# Mutations in a minibinder against a SnoaL-like protein from Myroides

The binder covered a surface formed mainly by neighbouring β-strands and a connecting loop on a SnoaL-like domain-containing protein from Myroides. All binding outcomes below were inferred from computed structures, and nothing was measured experimentally.

Target sequence: MSNLELGKQQVIDFHINIQTWFNGTASNKEVLYKAIVNTFDPSFKMTNGDGNSVSYDAFTQWLPTVYGKFPTRQVEVKELKGYATFSHIIVEYIEIQQTEGIRTERESSAVFTLKDQQAIWYNLIERWV

Starting binder, 63 residues: VSFDEYLSQLSQPRHRVILTLIDEGDPDAEEFVEQFKREFAKKPAPETEREIRVLEEALRANR

Modelled complex:
């Protein structure tokens, strides 16, 4: 699997996992929590569509507060494309969330590093569509 | 020109994430900019061209 394919797969896998987390339908909550947070570099940072910075610590502390809080939320990604080097991956995509008739779309670009043949989230910048 | 000044000239998330790599001195940043330039050559757009020039200036400033 190419480095670019590893990055695209990580985008897909994360969004499946975060939907399950929001829905509260994990077969094992603690296993899912670790599966999510262990794919992020501890130096991870994101800038959301409102321009606010979110750190790894803020993200990992936020996750427990939202488990099962959105039982009908759907999370989807589309239009995945990207670029890779030997040591980094960039993936661009559109993230769509729909909760009880309210739909959001974000144009997203993420940087991943590589660890043990796995793409690890390093940086994410979003812009509202 | 500061990081914040470069950042304020960029609207595309792709270009903004690369600016962080440039600011960190990551050697892969130049390779990504070259890949963006090759993509631009296939699908030219004035705003994309302007933002690539901002990234190139940031690369030169960090050498």
């Amino acid at each position: 699997m190419s480095n670019l394919e590893l990055g695209k797969q990580q985008v897909i896998d994360f969004h499946i996992n975060i939907q399950t987390w929001f829905n509260g339908t994990a077969s094992n909550k603690e296993v899912l929590y670790k599966a999510i947070v262990n794919t992020f570099d501890p130096s991870f940072k994101m800038t959301n569509g409102d321009g606010n910075s979110v750190s790894y610590d803020a993200f990992t502390q936020w996750l427990p507060t939202v488990y099962g809080k959105f039982p009908t939320r759907q999370v989807e990604v589309k239009e995945l494309k990207g670029y890779a080097t030997f040591s980094h991956i960039i993936v661009e995509y559109i993230e769509i969330q729909q909760t009880e008739g309210i739909r959001t779309e974000r144009e997203s670009s993420a940087v991943f590093t590589l660890k043990d043949q796995q793409a690890i989230w390093y940086n994410l910048i979003e812009r509202w569509v | 020109v500061s990081f914040d000044e470069y950042l304020s000239q960029l609207s595309q998330p792709r270009h903004r994430v690369i600016l962080t790599l440039i600011d960190e001195g990551d050697p892969d940043a130049e390779e990504f900019v070259e890949q963006f330039k090759r993509e631009f050559a296939k699908k030219p757009a004035p705003e994309t061209e302007r933002e690539i020039r901002v990234l190139e200036e940031a690369l030169r400033a960090n050498r």

The binder's second helix lay across target residues I90, S109, V111 and I125, with E92, E107 and R127 near its start and Y122 near its end. Its third helix met target Y83 and the loop from T85 to H88. Each variant was made from, and compared with, the best design at that point, called the baseline.

## 1. T20->F

Binder T20, in the second helix, only grazed target N123. Replacing it with phenylalanine left predicted binding essentially unchanged. The ring reached target K45 and I125, but this extra contact at the edge of the site apparently added little. The starting design remained the baseline.

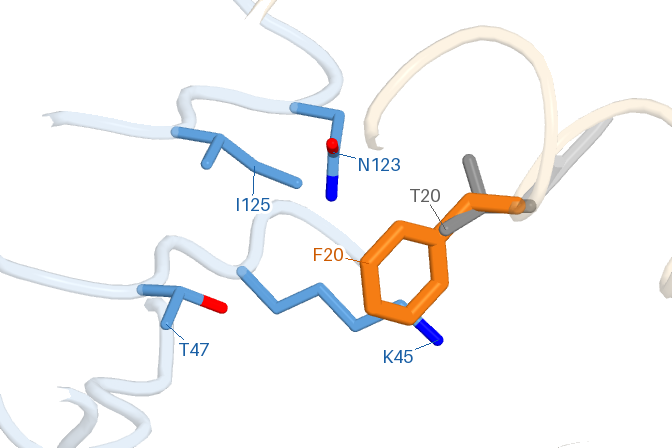
T20->F near target K45, T47, N123 and I125, with the old side chain in gray, the new one in orange and target residues in blue. The close-ups each come from a single predicted structure, whose polar contacts are dashed; the text follows the consensus of the predictions, so the two can differ.

## 2. Q12->K and E39->D

Binder Q12, in the loop before the second helix, brushed target R127, while E39, in the third helix, lay against target Y83 and hydrogen-bonded to it. With lysine and aspartate in their places, the modelled interface improved, and this variant became the baseline.

K12 formed a salt bridge with target E107, although it also sat near the like charge of R127. The shorter D39 kept both interactions with Y83, and binder V17 gained contact with target I90. The new charge pair was a plausible source of the gain, but neither mutation was tested alone.

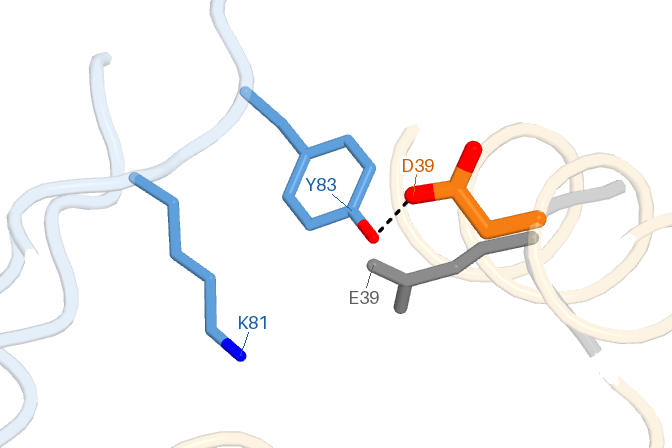
E39->D beside target K81 and Y83.

## 3. R16->K, E24->K and F32->Y

In the binder's second helix, R16 rested on target I125 and E24 hydrogen-bonded to target Y122. F32, in the third helix, nestled among target Y83, A84, T85, H88, I89 and I90. The triple mutant scored far below the baseline and was dropped.

K16 still met I125, whereas K24 touched Y122 without the hydrogen bond. Y32 hydrogen-bonded to T85 and H88, but binder D28 lost its own bond to H88, and Q35 its bond to the target backbone at A84. The added hydroxyl may have disturbed the polar network around the loop, though the charge reversal at 24 could also have contributed.

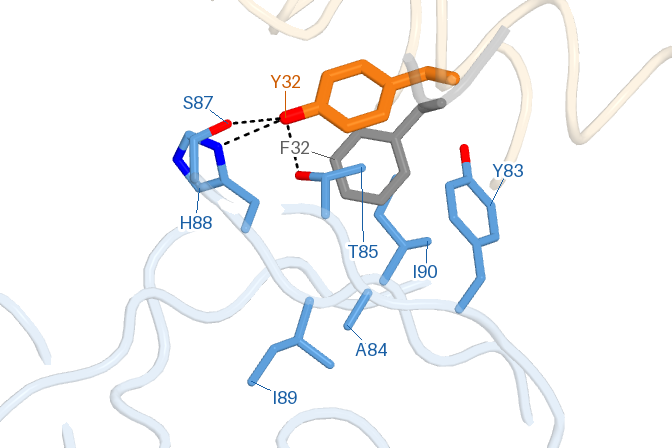
F32->Y among target Y83, T85, H88 and I90.

## 4. P13->S, R14->E and F36->V

Binder P13, at the start of the second helix, sat against target E107, S109, I125 and R127. Its neighbour R14 formed a salt bridge with target E92, and F36, in the third helix, leaned on target Y83. Together, the mutations caused a large predicted loss and were discarded.

The binder could no longer be placed reliably on the target. Glutamate at 14 would have faced the like charge of E92, and serine would have offered less nonpolar surface than proline, but their effects could not be separated from that of V36.

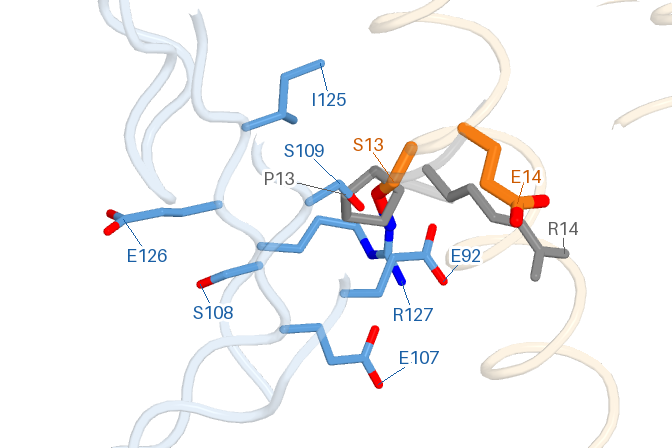
P13->S and R14->E with target E92, E107, S109, I125 and R127.

## 5. P13->E

Here binder P13 alone was changed, putting glutamate where the ring had met target E107, S109, I125 and R127. Predicted binding was sharply reduced, and the baseline stood.

No dependable binding geometry emerged. Proline is compact, rigid and well suited to the first turn of a helix. A flexible, charged side chain probably fitted this spot poorly, particularly beside the acidic E107.

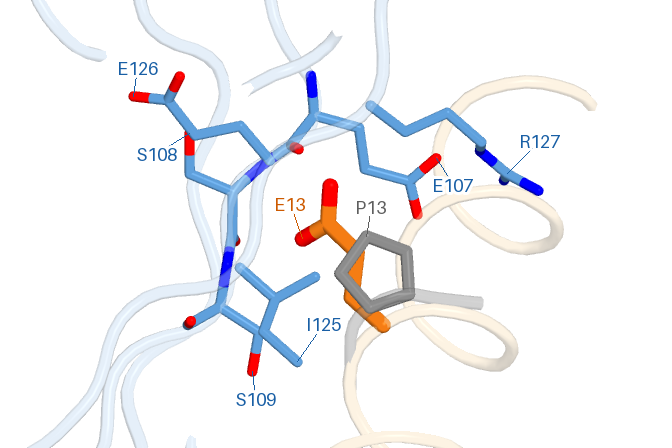
P13->E laid onto the baseline's pose, with target E107, S109, I125 and R127.

## 6. F32->L and Q35->F

Both mutations lay in the binder's third helix. F32 sat between target Y83, the adjoining loop and I90, while Q35 touched Y83 and hydrogen-bonded to the backbone of A84. The pair was predicted to be strongly deleterious and was not kept.

The position of the binder became uncertain. Leucine may have filled the space less well than a flat aromatic ring, and phenylalanine at 35 could not supply the hydrogen bond. Either change might have been responsible.

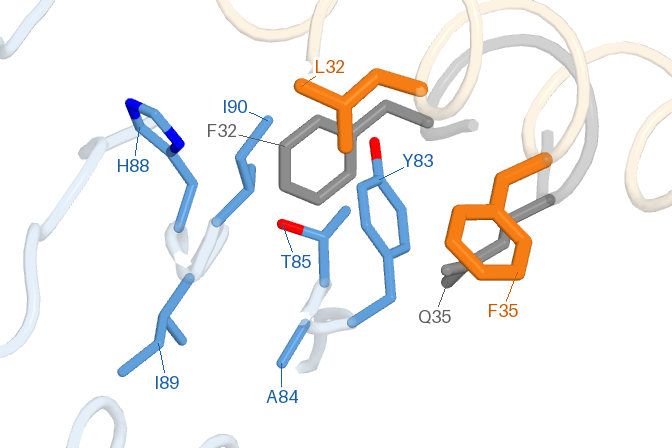
F32->L and Q35->F near target Y83, A84, T85, H88 and I90.

## 7. F36->L

Binder F36, whose only target partner was Y83, was changed to leucine. This variant scored above the baseline and replaced it.

L36 made only glancing contact with Y83, while binder R14 now lay against that tyrosine. The smaller side chain may have let its neighbours settle around Y83, and leucine also favors a helix. An aromatic ring was evidently unnecessary here.

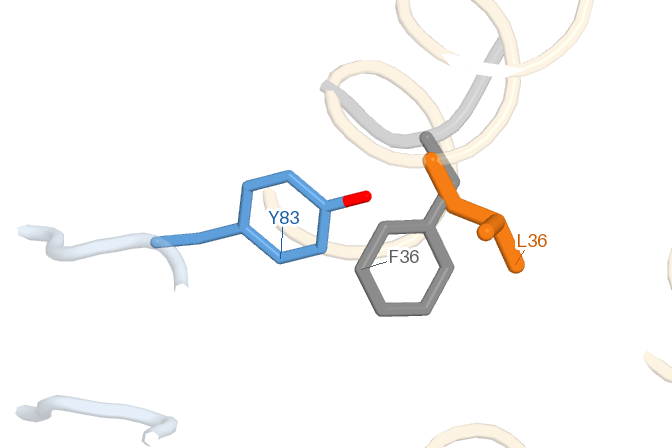
F36->L next to target Y83.

## 8. D28->Y

Binder D28, early in the third helix, hydrogen-bonded to target T85, S87 and H88. With tyrosine in its place, the modelled interface deteriorated severely, so aspartate was retained.

Y28 lay against target F86 and made none of those bonds. Binder L21 gained contact with target Y122, but F32 and Q35 lost their interactions with target A84. A short carboxylate seemed well matched to the loop's hydroxyl and imidazole groups, and aromatic contact did not compensate for its removal.

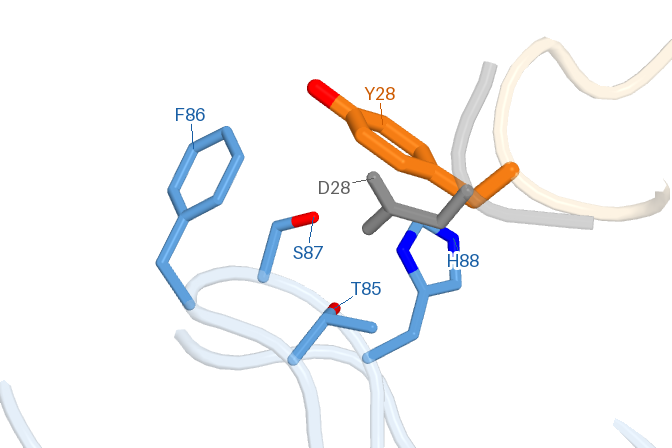
D28->Y at the target loop of T85, F86, S87 and H88.

## 9. L21->K, E24->V and D28->G

In the binder's second helix, L21 touched target V111 and E24 hydrogen-bonded to target Y122, while D28 held the target loop. Mutating all three led to a large predicted loss, and none was carried forward.

The prediction gave no trustworthy arrangement of the two proteins. Lysine would have brought charge to a nonpolar contact, and neither valine nor glycine could make side-chain hydrogen bonds. Removing D28 had been costly in variant 8, but its share here was unknown.

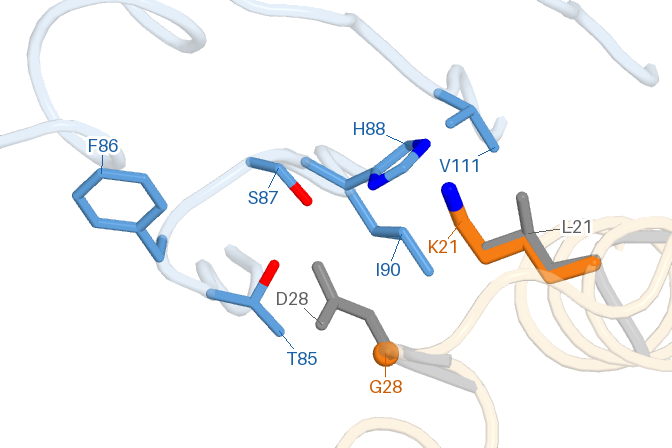
D28->G and L21->K laid onto the baseline's pose, with target T85, S87, H88, I90 and V111.

## 10. V17->Q

Binder V17, in the second helix, rested on target I90, S109, V111 and I125. Glutamine was predicted to be roughly neutral, and the baseline kept valine.

Q17 stayed against S109, V111 and I125 and hydrogen-bonded to target N123 and to both the side chain and backbone of S109. Meanwhile, binder K12 and P13 lost their interactions with target E107. The patch appeared to accept a polar group that found partners, with gains and losses about cancelling.

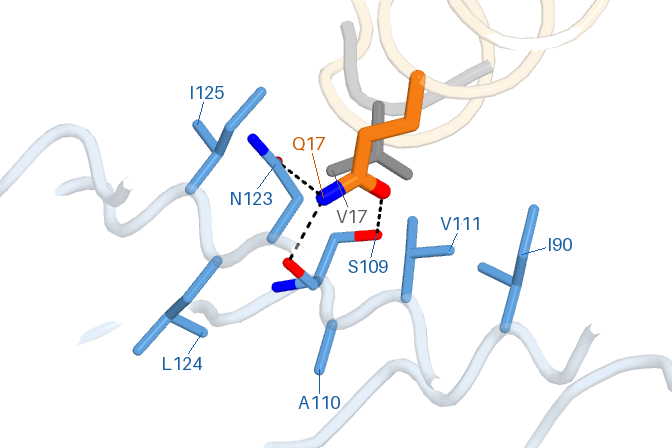
V17->Q among target I90, S109, V111, N123 and I125.

## 11. P13->D, R16->Y and F32->L

This variant altered both contacting helices of the binder: P13 beside target E107 and R127, R16 on target I125, and F32 beside the target loop. It scored far below the baseline and was set aside.

The binder's placement was too uncertain for new contacts to be read. Aspartate at 13 echoed the glutamate of variant 5, and leucine at 32 had featured in variant 6. Both were plausible causes, leaving the effect of Y16 unresolved.

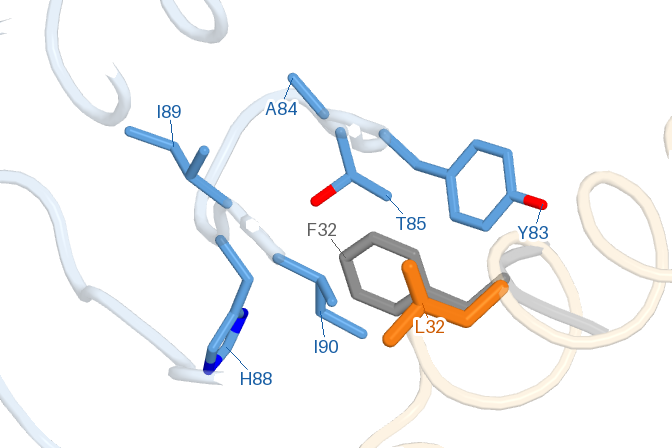
F32->L laid onto the baseline's pose, with target Y83, T85, H88 and I90.

## 12. P13->L

Leucine, another nonpolar residue, replaced binder P13 against target E107, S109, I125 and R127. Predicted binding was reduced, though less than with glutamate, and proline stayed.

L13 lost S109 but reached target S108 and E126. Binder K12 lost its salt bridge to E107, and R16 its contact with I125. The bulkier side chain probably displaced its neighbours, suggesting that proline's shape mattered as well as its nonpolar character.

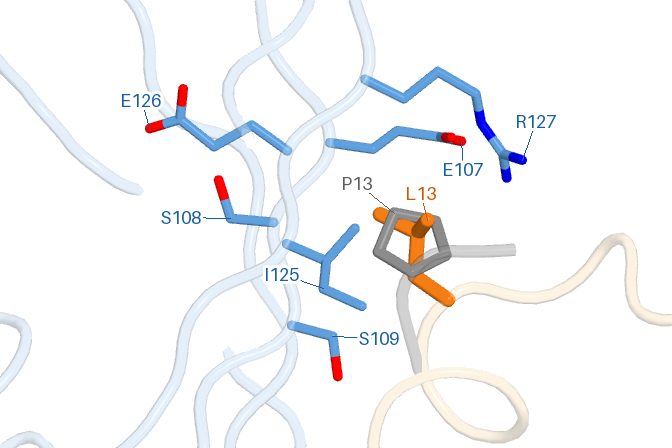
P13->L with target E107, S108, S109, I125, E126 and R127.

## 13. D39->Y

Binder D39, in the third helix, touched target Y83 and hydrogen-bonded to it. Exchanging it for tyrosine produced no clear predicted gain or loss, and the baseline was kept.

Y39 lay against target K81 instead, while binder L36 made firmer contact with Y83. The hydrogen bond from this peripheral position therefore seemed replaceable.

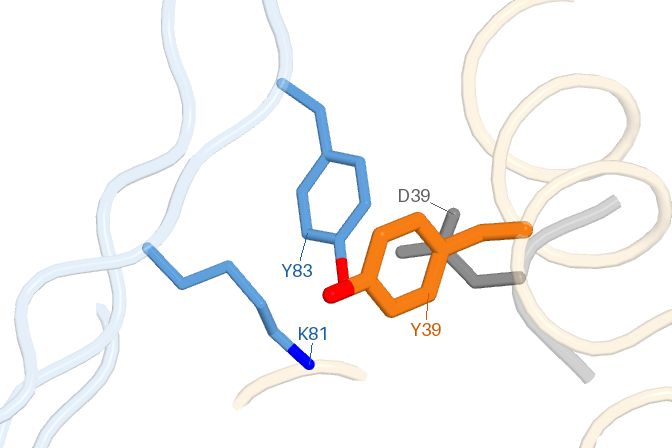
D39->Y near target K81 and Y83.

## 14. R14->I, I18->V and L36->Y

Binder R14 lay against target Y83 and formed a salt bridge with E92. I18, also in the second helix, touched target I90, and L36 skimmed Y83. The combination was predicted to be deleterious and was not adopted.

I14 contacted I90 and E92 and kept a backbone hydrogen bond to target S109, but could not form the salt bridge. V18 scarcely reached I90, and Y36 put a ring back against Y83, where variant 7 had favored leucine. Any of these changes could have contributed.

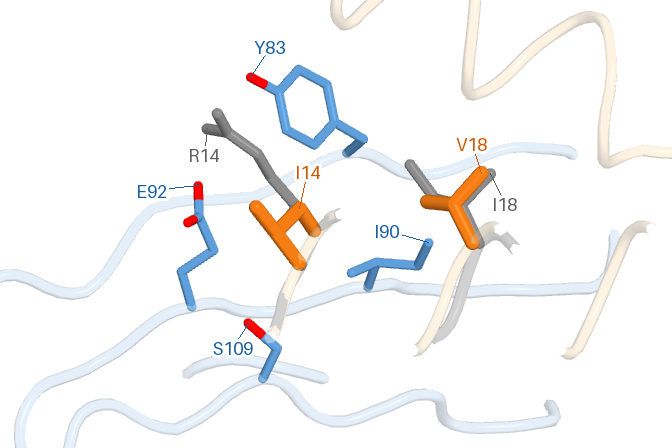
R14->I and I18->V with target Y83, I90, E92 and S109.

## 15. T20->F and A45->S

Binder T20, which lightly touched target N123 and I125, was again changed to phenylalanine. It was paired with serine at binder A45, a loop position without steady target contact. The modelled interface deteriorated, leaving the baseline in place.

F20 lay against target Y122 and N123, S45 made no lasting contact, and binder P13 lost target I125. The contacts did not clearly explain the result, since F20 alone had been neutral in the starting design.

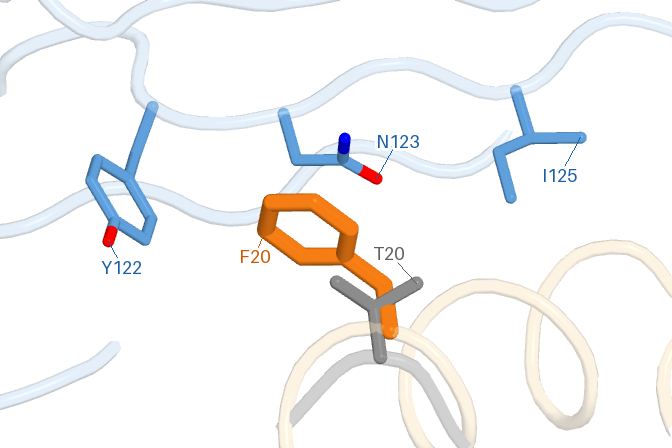
T20->F beside target Y122, N123 and I125.

## 16. V1->M, T20->F and R38->A

The same mutation of binder T20, beside target N123 and I125, was combined with changes at the N-terminal V1 and at R38 in the third helix. Neither of those binder residues had steady target contact. Predicted binding was improved, and this variant became the baseline.

F20 again met Y122 and N123, while M1 and A38 stayed off the target. Binder E31 gained a hydrogen bond and contact with target Y83, whereas R14 lost Y83, and F32 and Q35 lost target A84. Because F20 had now appeared in neutral, deleterious and beneficial variants, it could not be credited alone. Alanine at 38 may have stabilized the helix, but the contacts left the cause open.

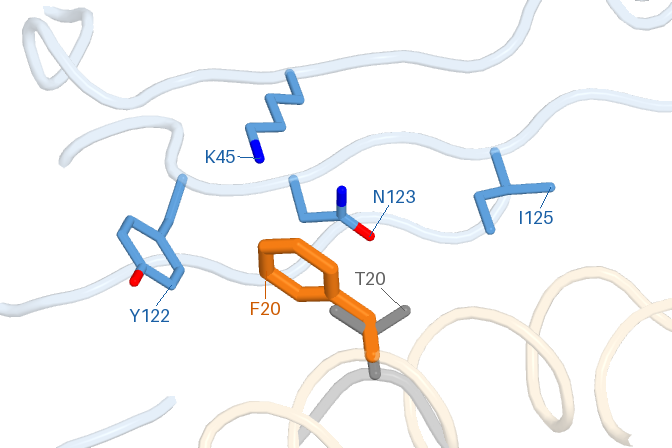
T20->F with target K45, Y122, N123 and I125.

## The final design

Variant 16 was the best design overall. It carried V1->M, Q12->K, T20->F, F36->L, R38->A and E39->D, scored far above the starting binder, and had a confidently predicted interface.

Final binder: MSFDEYLSQLSKPRHRVILFLIDEGDPDAEEFVEQLKADFAKKPAPETEREIRVLEEALRANR

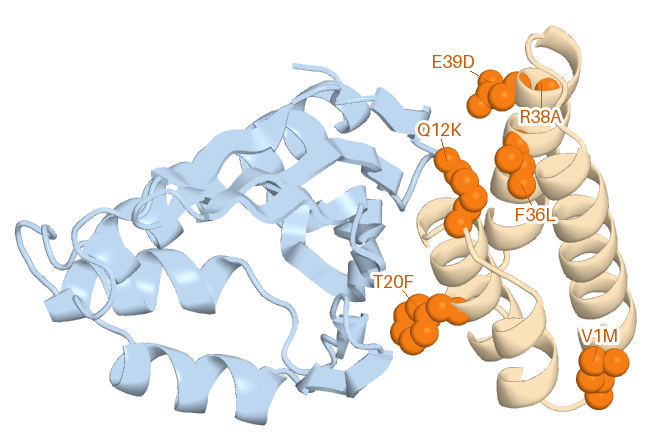
The final complex, with the target in pale blue, the binder in pale orange and side chains that differ from the start as orange spheres.

## What the predictions favored

The clearest preferences were for a compact proline at binder position 13, against target E107, S109, I125 and R127, and for aspartate at 28, hydrogen-bonded to target T85, S87 and H88. The best models also kept phenylalanine at 32 between target Y83 and I90, leucine at 21 on target V111, and glutamate at 24 bonded to target Y122, although these positions were only changed in combinations.

Positive residues at binder positions 12 and 14 complemented target E107 and E92, with the same caveat. Position 17 accepted valine or a hydrogen-bonded glutamine, and leucine was preferred to phenylalanine at 36. Position 39 tolerated a ring, while the value of one at 20 depended on the rest of the design.

The predictions argued against an acidic or bulkier residue at 13 and against trading the hydrogen bonds at 28 for aromatic contact. More tentatively, they disfavored replacing F32, removing the positive charge at 14, or placing charge against target V111.